# Side-chain swaps in a nanobody against a cupin domain

The target is a cupin type-2 domain-containing protein.

Target sequence: MVKNLFSAIPAKLEQEAFNSLLEHNAVKIERIVSEGHTSPESGWYDQDLHEWVLIIQGEGHLEFEDGRIEKMKAGDHLNIPARVKHKVCWTDPNQKTIWLAVFYQD

Starting nanobody, numbered sequentially along the chain: EVQLVESGGGLVQPGGSLRLSCAASDYPVSLYTNGWYRQAPGKGREFVAAIRASGSTNYADSVKGRFTISRDNSKNTVYLQMNSLRAEDTAVYYCAARTFTRSNREYWGQGTQVTVSS

Structure prediction before any mutation:
């Protein structure tokens, strides 16, 4: 059944919304919707999987442990290797930001 | 919905062995960090062992050399082989799955009792 990344988004988001789109032995694909949220609550993400992430619409900023900030807008994508510490330091509070995240292993 | 079902617990004498199984549904064990935790009566839950998506393993110091965590991706099952069991290993053993990603999902089984006694 065909699905659409712009559909079924809650009008009110107390926190980021996550929807698993695909899980297979080597890959997970997830839609993430943000609206002014930052994450994690403390510290950094330190993931076992590589993450390729694309912004479909909106704007979000990723901060890395070395102090680098990657500002991403619609159409921008980035690969975050496994165990590279990062966090979401800002997302646009004035619109829904839709991320497509692809997690994969070696 | 994700479900984790532990089995393989029971009564065993000191020095004996048991193999615990954790059958997972609705997620592939290969993409998650899967682990075992235990809780003895009147104590907090403590970490026992974990296997990461990469296949790397970690163990609590109290079980190193005696316990082995493994998984079978084709059966979507995580195992804990427990050898040289001691009375101190008596506890309810829980399996858990964690993503450690932005979604930060955590799932727990209901637990299986392991009793090490003469």
């Amino acid at each position: 059944m065909v699905k659409n990344l712009f559909s079924a988004i809650p009008a009110k988001l107390e926190q980021e919304a996550f929807n698993s789109l695909l899980e297979h032995n080597a890959v997970k694909i997830e839609r993430i919707v943000s609206e002014g949220h930052t994450s994690p609550e403390s510290g950094w993400y330190d993931q076992d999987l590589h993450e390729w992430v694309l912004i479909i619409q909106g704007e979000g900023h990723l901060e890395f442990e070395d102090g680098r900030i990657e500002k991403m807008k619609a159409g921008d994508h980035l690969n975050i290797p496994a165990r590279v510490k990062h966090k979401v330091c800002w997302t646009d509070p004035n619109q829904k930001t839709i991320w497509l995240a692809v997690f994969y292993q070696d | 919905e994700v479900q984790l079902v532990e089995s393989g617990g029971g009564l065993v004498q000191p020095g004996g062995s048991l193999r615990l199984s954790c059958a997972a549904s609705d997620y592939p064990v290969s993409l998650y960090t899967n682990g075992w935790y235990r809780q003895a009566p009147g104590k907090g839950r403590e970490f026992v062992a974990a296997i990461r998506a990469s296949g790397s393993t970690n163990y609590a110091d109290s079980v190193k050399g005696r316990f082995t965590i493994s998984r079978d991706n084709s059966k979507n099952t995580v195992y804990l082989q427990m050898n040289s069991l001691r009375a101190e290993d008596t506890a309810v053993y829980y399996c858990a799955a964690r993503t450690f990603t932005r979604s930060n999902r955590e799932y727990w089984g209901q637990g299986t009792q392991v009793t090490v006694s003469s």

All structures and outcomes here are computed predictions, and none has been tested in the laboratory.

## Design 1: R105Y

The starting nanobody is the first template, the design that receives each swap until another outscores it. Its CDR3 residue R105, which only grazes target F18, becomes tyrosine.

The design scores far below the template, which is kept. No reliable binding position is predicted. The faint original contact does not explain so large a loss, though the positive charge may matter.

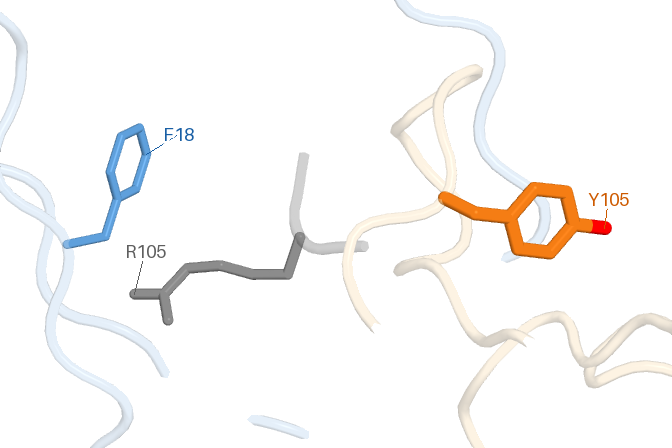
R105Y laid onto the template's pose, with the old side chain in gray, the new one in orange and target F18 in blue. In every panel, a dashed line is a polar contact in that particular model; the description keeps to bonds found in a majority of the models.

## Design 2: R52H + R105M

In CDR2, R52 forms a salt bridge with target D48 while lying near the like charge of target R83. It becomes histidine, and binder R105, at the edge of target F18, becomes methionine.

Predicted binding is much weaker, and neither swap is retained. The nanobody's placement is uncertain. Losing the salt bridge could contribute, but the two swaps cannot be judged separately.

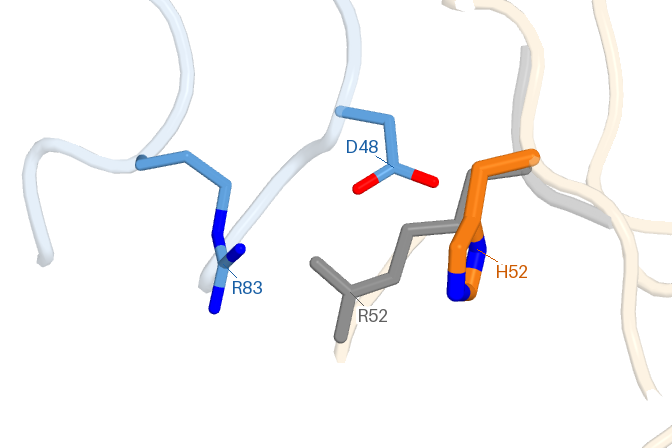
R52H overlaid on the template's pose beside target D48 and R83.

## Design 3: R102M

R102 in CDR3 nestles among target F18, I32, Y45, V88 and W99. It also makes a salt bridge to target E16 and a hydrogen bond from its backbone to Y45. Methionine takes its place.

This design falls far below the template and is dropped. It has no dependable predicted complex. Methionine can mimic arginine's nonpolar stem but not its charged tip, which suggests that hydrophobic contact alone is insufficient here.

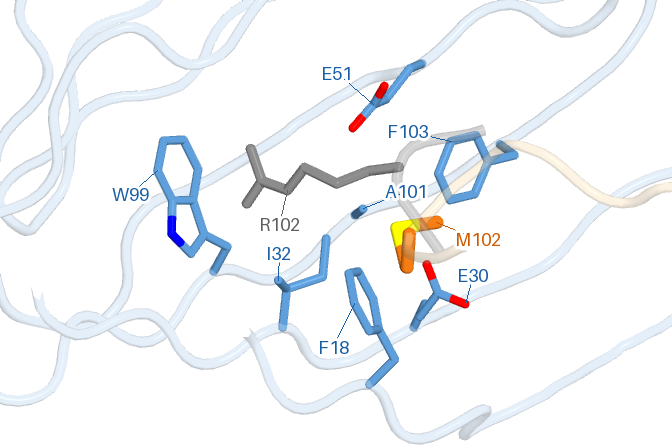
R102M laid onto the template's pose, with target residues including F18, E30, I32 and W99.

## Design 4: L31K + T33N

Both swaps lie in CDR1. L31 rests against target N25, A26, V27, K28 and L49, while T33 hydrogen bonds to target D48.

The pair greatly weakens predicted binding, so the template stands. New contacts cannot be assigned with confidence. Lysine may be ill suited to a partly nonpolar patch beside target K28, and asparagine may disturb the bond to D48; either could be responsible.

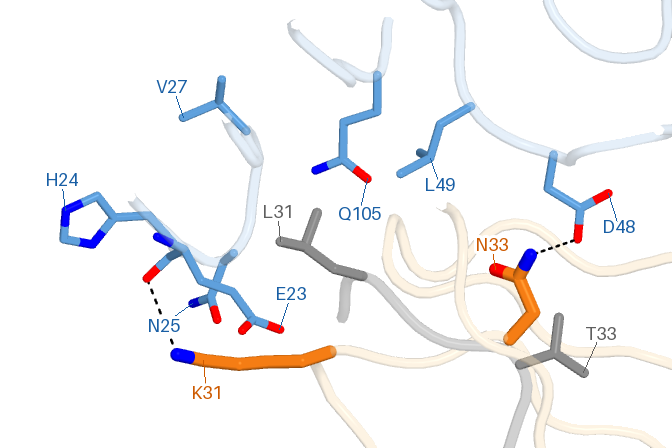
L31K + T33N, with target residues including N25, V27, D48 and L49.

## Design 5: L31N + R52H

Asparagine replaces binder L31 against target V27, L49 and their neighbors. Histidine replaces binder R52, the salt-bridge partner of target D48.

The result scores far below the template and is set aside. No convincing arrangement of the two proteins emerges. Removing hydrophobic contact and a charge pair together is plausibly costly, although neither swap is tested alone.

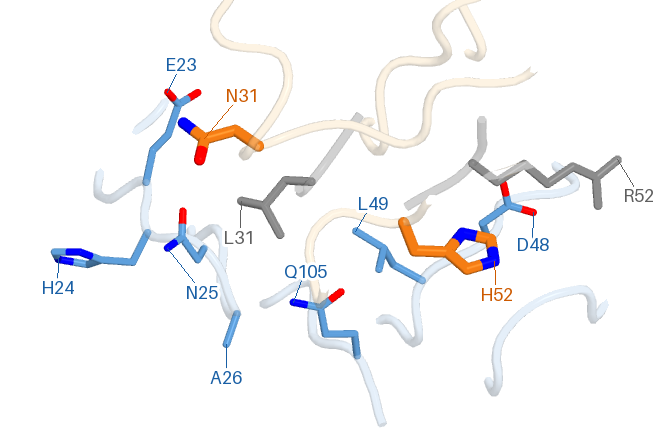
L31N + R52H, with target residues including N25, A26, D48 and L49.

## Design 6: L31R

Binder L31, which covers target N25 through K28 and L49, now changes on its own, to arginine.

Predicted binding is weaker, and leucine stays. The binding position is again unresolved. A likely reason is that this patch prefers an uncharged side chain: arginine is costly to strip of water and may be repelled by target K28.

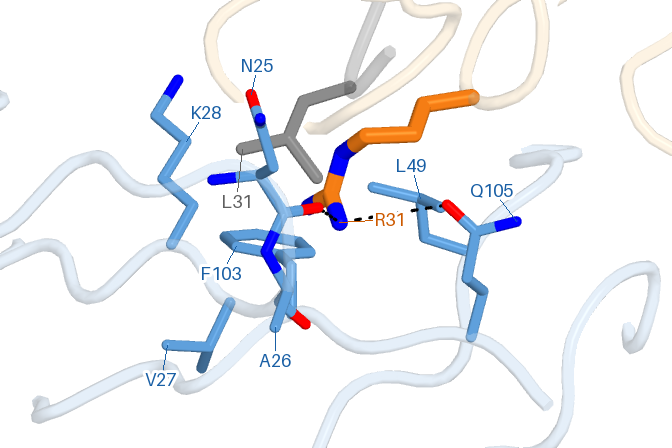
L31R, with target residues including V27, K28, L49 and F103.

## Design 7: F100E

F100 in CDR3 makes only glancing contact with target D46 and Q47. It is swapped for glutamate.

The design scores above the template and replaces it. E100 hydrogen bonds to the backbone of target D48 and lies against D48 and L49. Binder S54 also gains hydrogen bonds and packing with D48, while binder R102 loses contact with target W99 and binder S103 loses its bond to target E30.

Placing an acid near D48 looks unfavorable, but a carboxylate is a good acceptor for a backbone NH. The new bonds apparently outweigh the repulsion and the lost contacts.

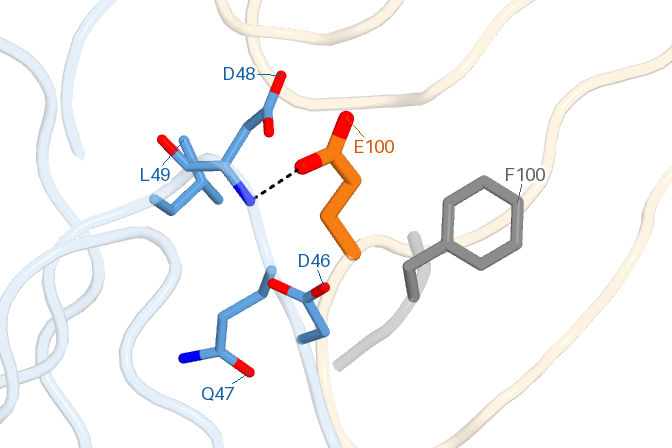
F100E beside target D46, Q47, D48 and L49.

## Design 8: T101S

In the template carrying F100E, CDR3 residue T101 leans on target F103. Serine keeps its hydroxyl and removes its methyl group.

Predicted binding is stronger, and T101S is carried forward. S101 still touches F103, so the contacts do not explain the gain. An unbranched residue may simply let the loop settle more easily.

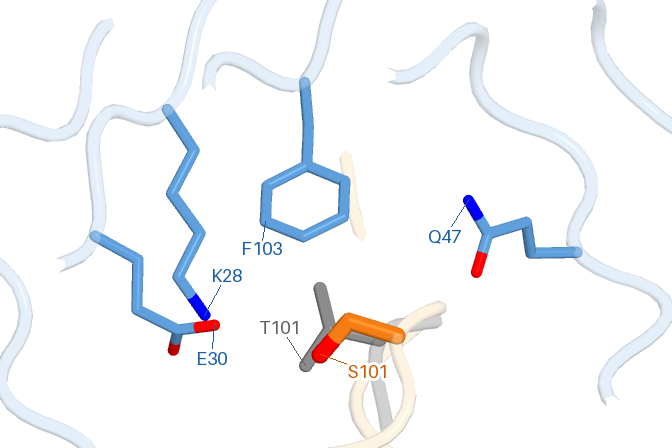
T101S with target K28, E30, Q47 and F103.

## Design 9: L31M + N58L

Binder L31, now touching target N25 through K28, L49 and Q105, becomes methionine. N58 in CDR2, which has no lasting contact with the target, becomes leucine.

Together they score above the template, and both join it. M31 gives up target K28 and reaches target F103, keeping the other partners. L58 stays off the interface, and binder R52 loses its salt bridge to target D48. Flexible, nonpolar methionine reaching an aromatic ring is a plausible source of the gain, but a contribution from L58 cannot be excluded.

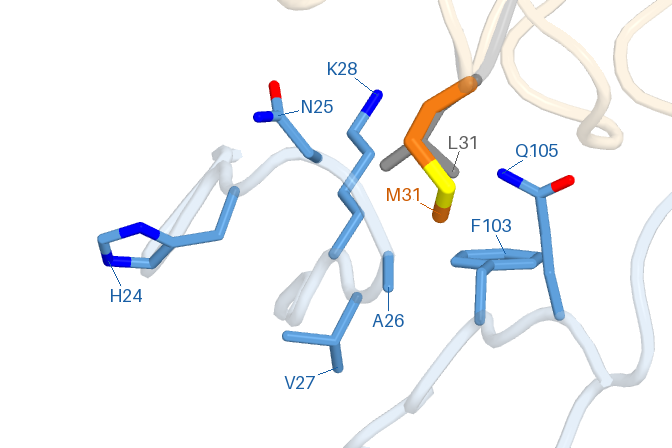
L31M, with target residues including N25, V27, K28 and F103.

## Design 10: P28T + N104E

P28 in CDR1 sits against target E23, H24 and N25, whereas N104 in CDR3 has no consistent partner. They become threonine and glutamate.

Predicted binding is about the same, and the template is kept. T28 hydrogen bonds to target E23 through both backbone and side chain and still touches N25, but not H24. E104 meets target Y45, while binder M31 loses target N25. These gains and losses may roughly cancel.

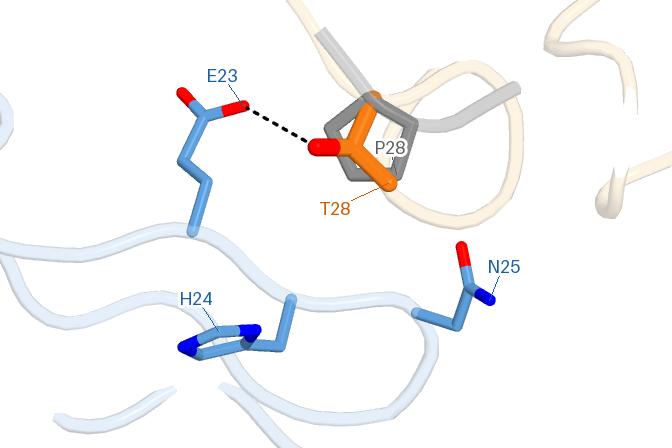
P28T beside target E23, H24 and N25.

## Design 11: R102P

Binder R102 pairs with target E16 and lies against F18, I32, Y45 and V88. Here it becomes proline.

The design lands far below the template and is discarded. The prediction finds no trustworthy placement. Proline lacks arginine's reach and charge and also constrains the backbone, so it probably leaves the pocket unfilled and may reshape CDR3.

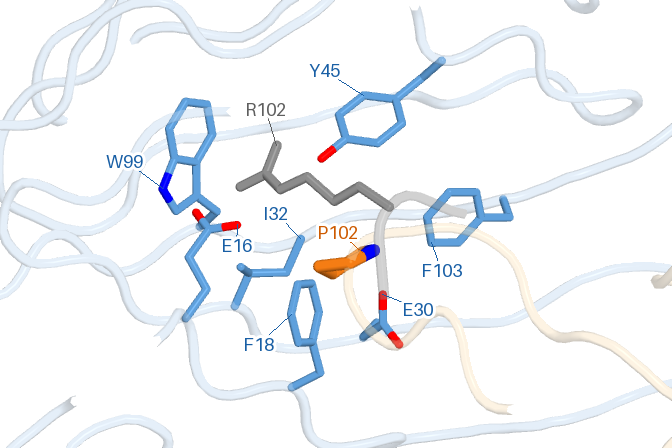
R102P overlaid on the template's pose, with target residues including E16, F18, I32 and Y45.

## Design 12: N104E

Binder N104, which makes no persistent target contact, becomes glutamate without an accompanying swap.

It scores about level with the template and is not adopted. E104 again touches target Y45, a contact that seems to add little. Comparison with design 10 suggests that P28T is also close to neutral.

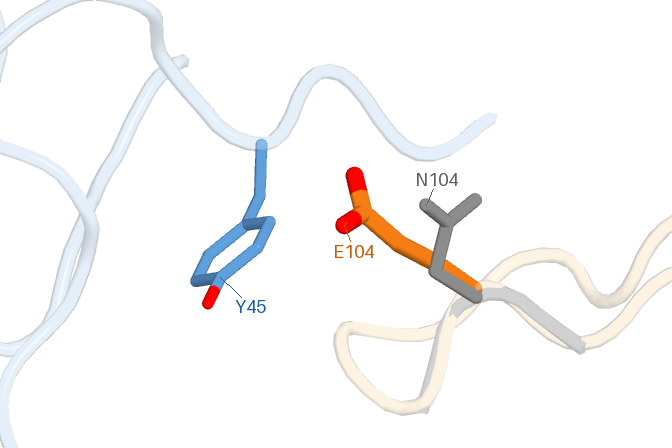
N104E beside target Y45.

## Design 13: R105K

In the current template, binder R105 hydrogen bonds to the backbone of target F18. Lysine replaces it.

Predicted binding hardly changes, so arginine remains. K105 makes the same bond. Tyrosine fares poorly here, as does methionine alongside R52H, which suggests a preference for a long, positive hydrogen-bond donor. Those swaps were made on an earlier template, however.

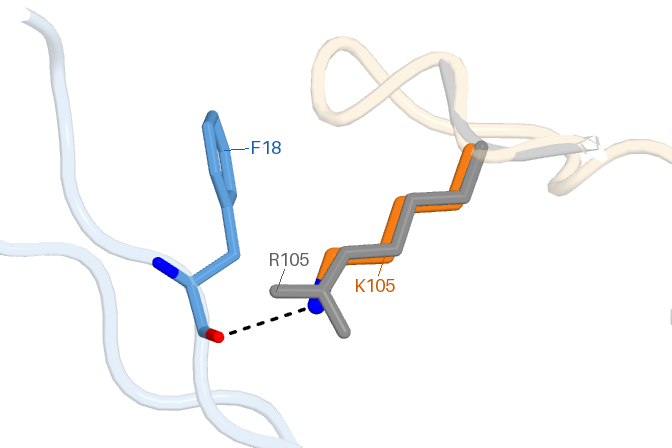
R105K beside target F18.

## Design 14: E100F

Binder E100 bonds to the backbone of target D48 and contacts L49. This swap restores the original phenylalanine.

Predicted binding becomes much weaker, and glutamate is retained. F100 merely brushes target Y45, D46 and Q47. Hydrogen bonds disappear between binder Y32 and target K28, binder R52 and the target D46 backbone, and binder S54 and target D48. A new salt bridge from binder R105 to target E30 does not compensate. As in design 7, E100 appears to support contacts beyond its own.

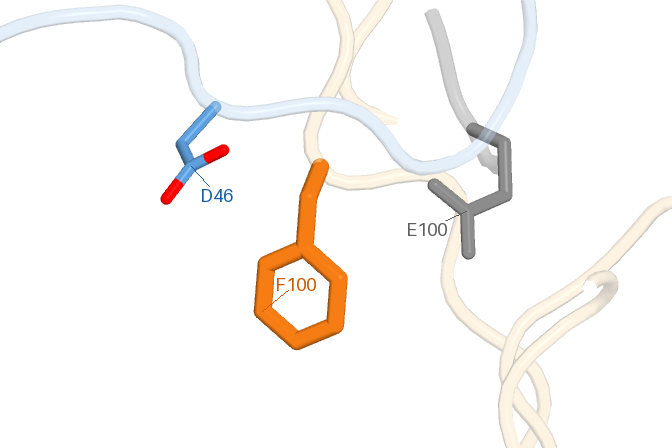
E100F near target D46, with the old binder laid onto the new pose.

## Design 15: A53N

A53 in CDR2 touches target L49 and hydrogen bonds through its backbone to target D48. It becomes the larger, polar asparagine.

The design scores far below the template, which keeps alanine. N53 bonds to target Q105 and the D48 backbone and rests on D48 and L49, and binder R52 regains its salt bridge. However, binder Y32 loses its bond to target K28, and the binder S54 backbone loses its bond to D48. The extra bulk probably displaces a close fit, at a cost the new bonds cannot repay.

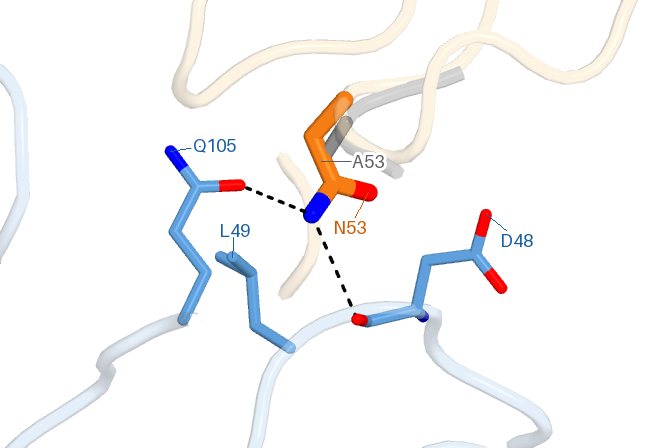
A53N with target D48, L49 and Q105.

## Design 16: M31Y

Tyrosine replaces binder M31, which lies among target N25, A26, V27, L49, F103 and Q105.

The swap weakens predicted binding and is not kept. Y31 bonds to the backbones of target N25 and A26 and reaches K28 and Y104, but misses F103. Binder S30 loses its bond to the N25 backbone, while binder R52 and S54 gain interactions with target D48. The rigid ring may fit this patch less well than a flexible chain, despite its added hydrogen bonds.

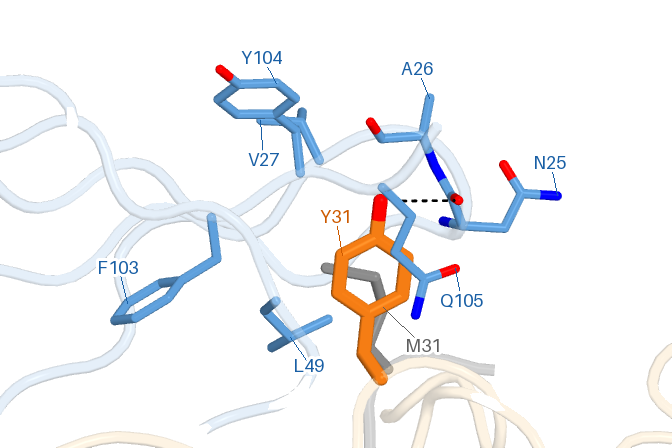
M31Y, with target residues including N25, A26, F103 and Y104.

## Design 17: P28S + M31L

Binder P28, against target E23, H24 and N25, becomes serine. Binder M31, whose partners include target V27, L49 and F103, returns to leucine.

This pair scores below the template and is dropped. S28 makes a backbone hydrogen bond to target E23 but lacks proline's packing. L31 picks up target E23 and K28 and loses F103. The result agrees with a preference for methionine, although serine could also account for the decline.

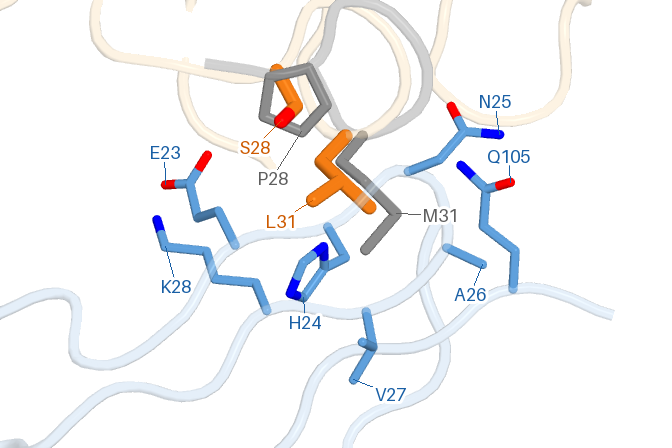
P28S + M31L, with target residues including E23, H24, N25 and K28.

## Design 18: R102L

Leucine replaces binder R102, which forms the salt bridge to target E16 and contacts F18, I32, Y45 and V88.

Predicted binding is far weaker, and the template is unchanged. Of those partners, L102 keeps only Y45. Binder S101 gains a backbone hydrogen bond to target Y45, while binder Y32 loses its bond to target K28. Together with methionine and proline, leucine suggests that this pocket needs arginine's combination of length and charge.

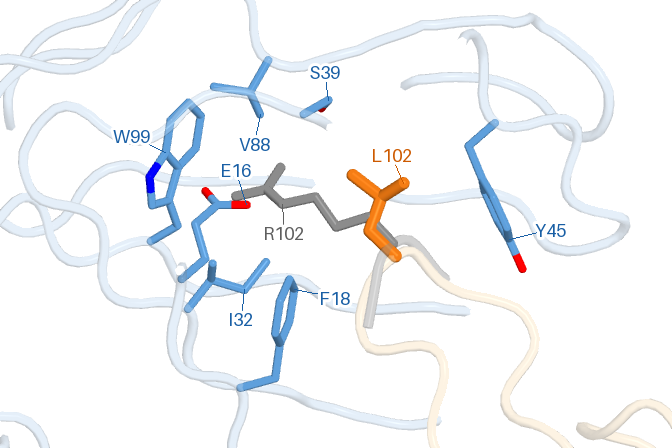
R102L, with target residues including E16, F18, I32, Y45 and V88.

## The resulting nanobody: L31M + N58L + F100E + T101S

Design 9 is the best overall. It scores far above the starting nanobody, and its interface is predicted with confidence.

Final sequence: EVQLVESGGGLVQPGGSLRLSCAASDYPVSMYTNGWYRQAPGKGREFVAAIRASGSTLYADSVKGRFTISRDNSKNTVYLQMNSLRAEDTAVYYCAARTESRSNREYWGQGTQVTVSS

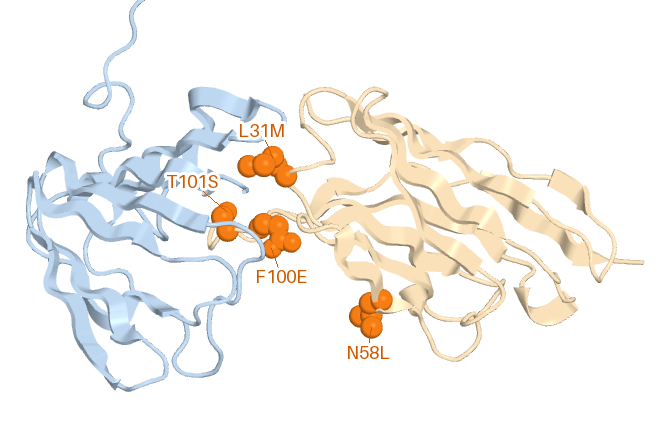
The final complex, with the target in pale blue, the binder in pale orange and the side chains changed from the start as orange spheres.

## What the predictions favor against this target

In CDR3, the predictions favor arginine at 102, where it can lie along target F18, I32, Y45 and V88 and pair with E16. They prefer serine to threonine at 101, and accept arginine or lysine at 105 to bond with the target F18 backbone.

Around target D48 and L49, they favor a close hydrogen-bond network involving binder E100, R52, A53 and S54. Glutamate at 100 is supported by swaps in both directions, and small alanine is preferred at 53. The salt bridge from binder R52 appears dispensable, since the best design lacks it.

In CDR1, they favor a flexible nonpolar residue at 31, probably methionine, against target V27, L49 and F103, flanked by hydrogen bonds from binder S30 and Y32. Position 28 accepts proline and apparently threonine.

The swaps to avoid in the binder are shorter, uncharged residues at 102, phenylalanine at 100, tyrosine at 105, asparagine at 53, and positive charge or tyrosine at 31. Added hydrogen bonds do not ensure stronger predicted binding when existing ones are lost in the exchange.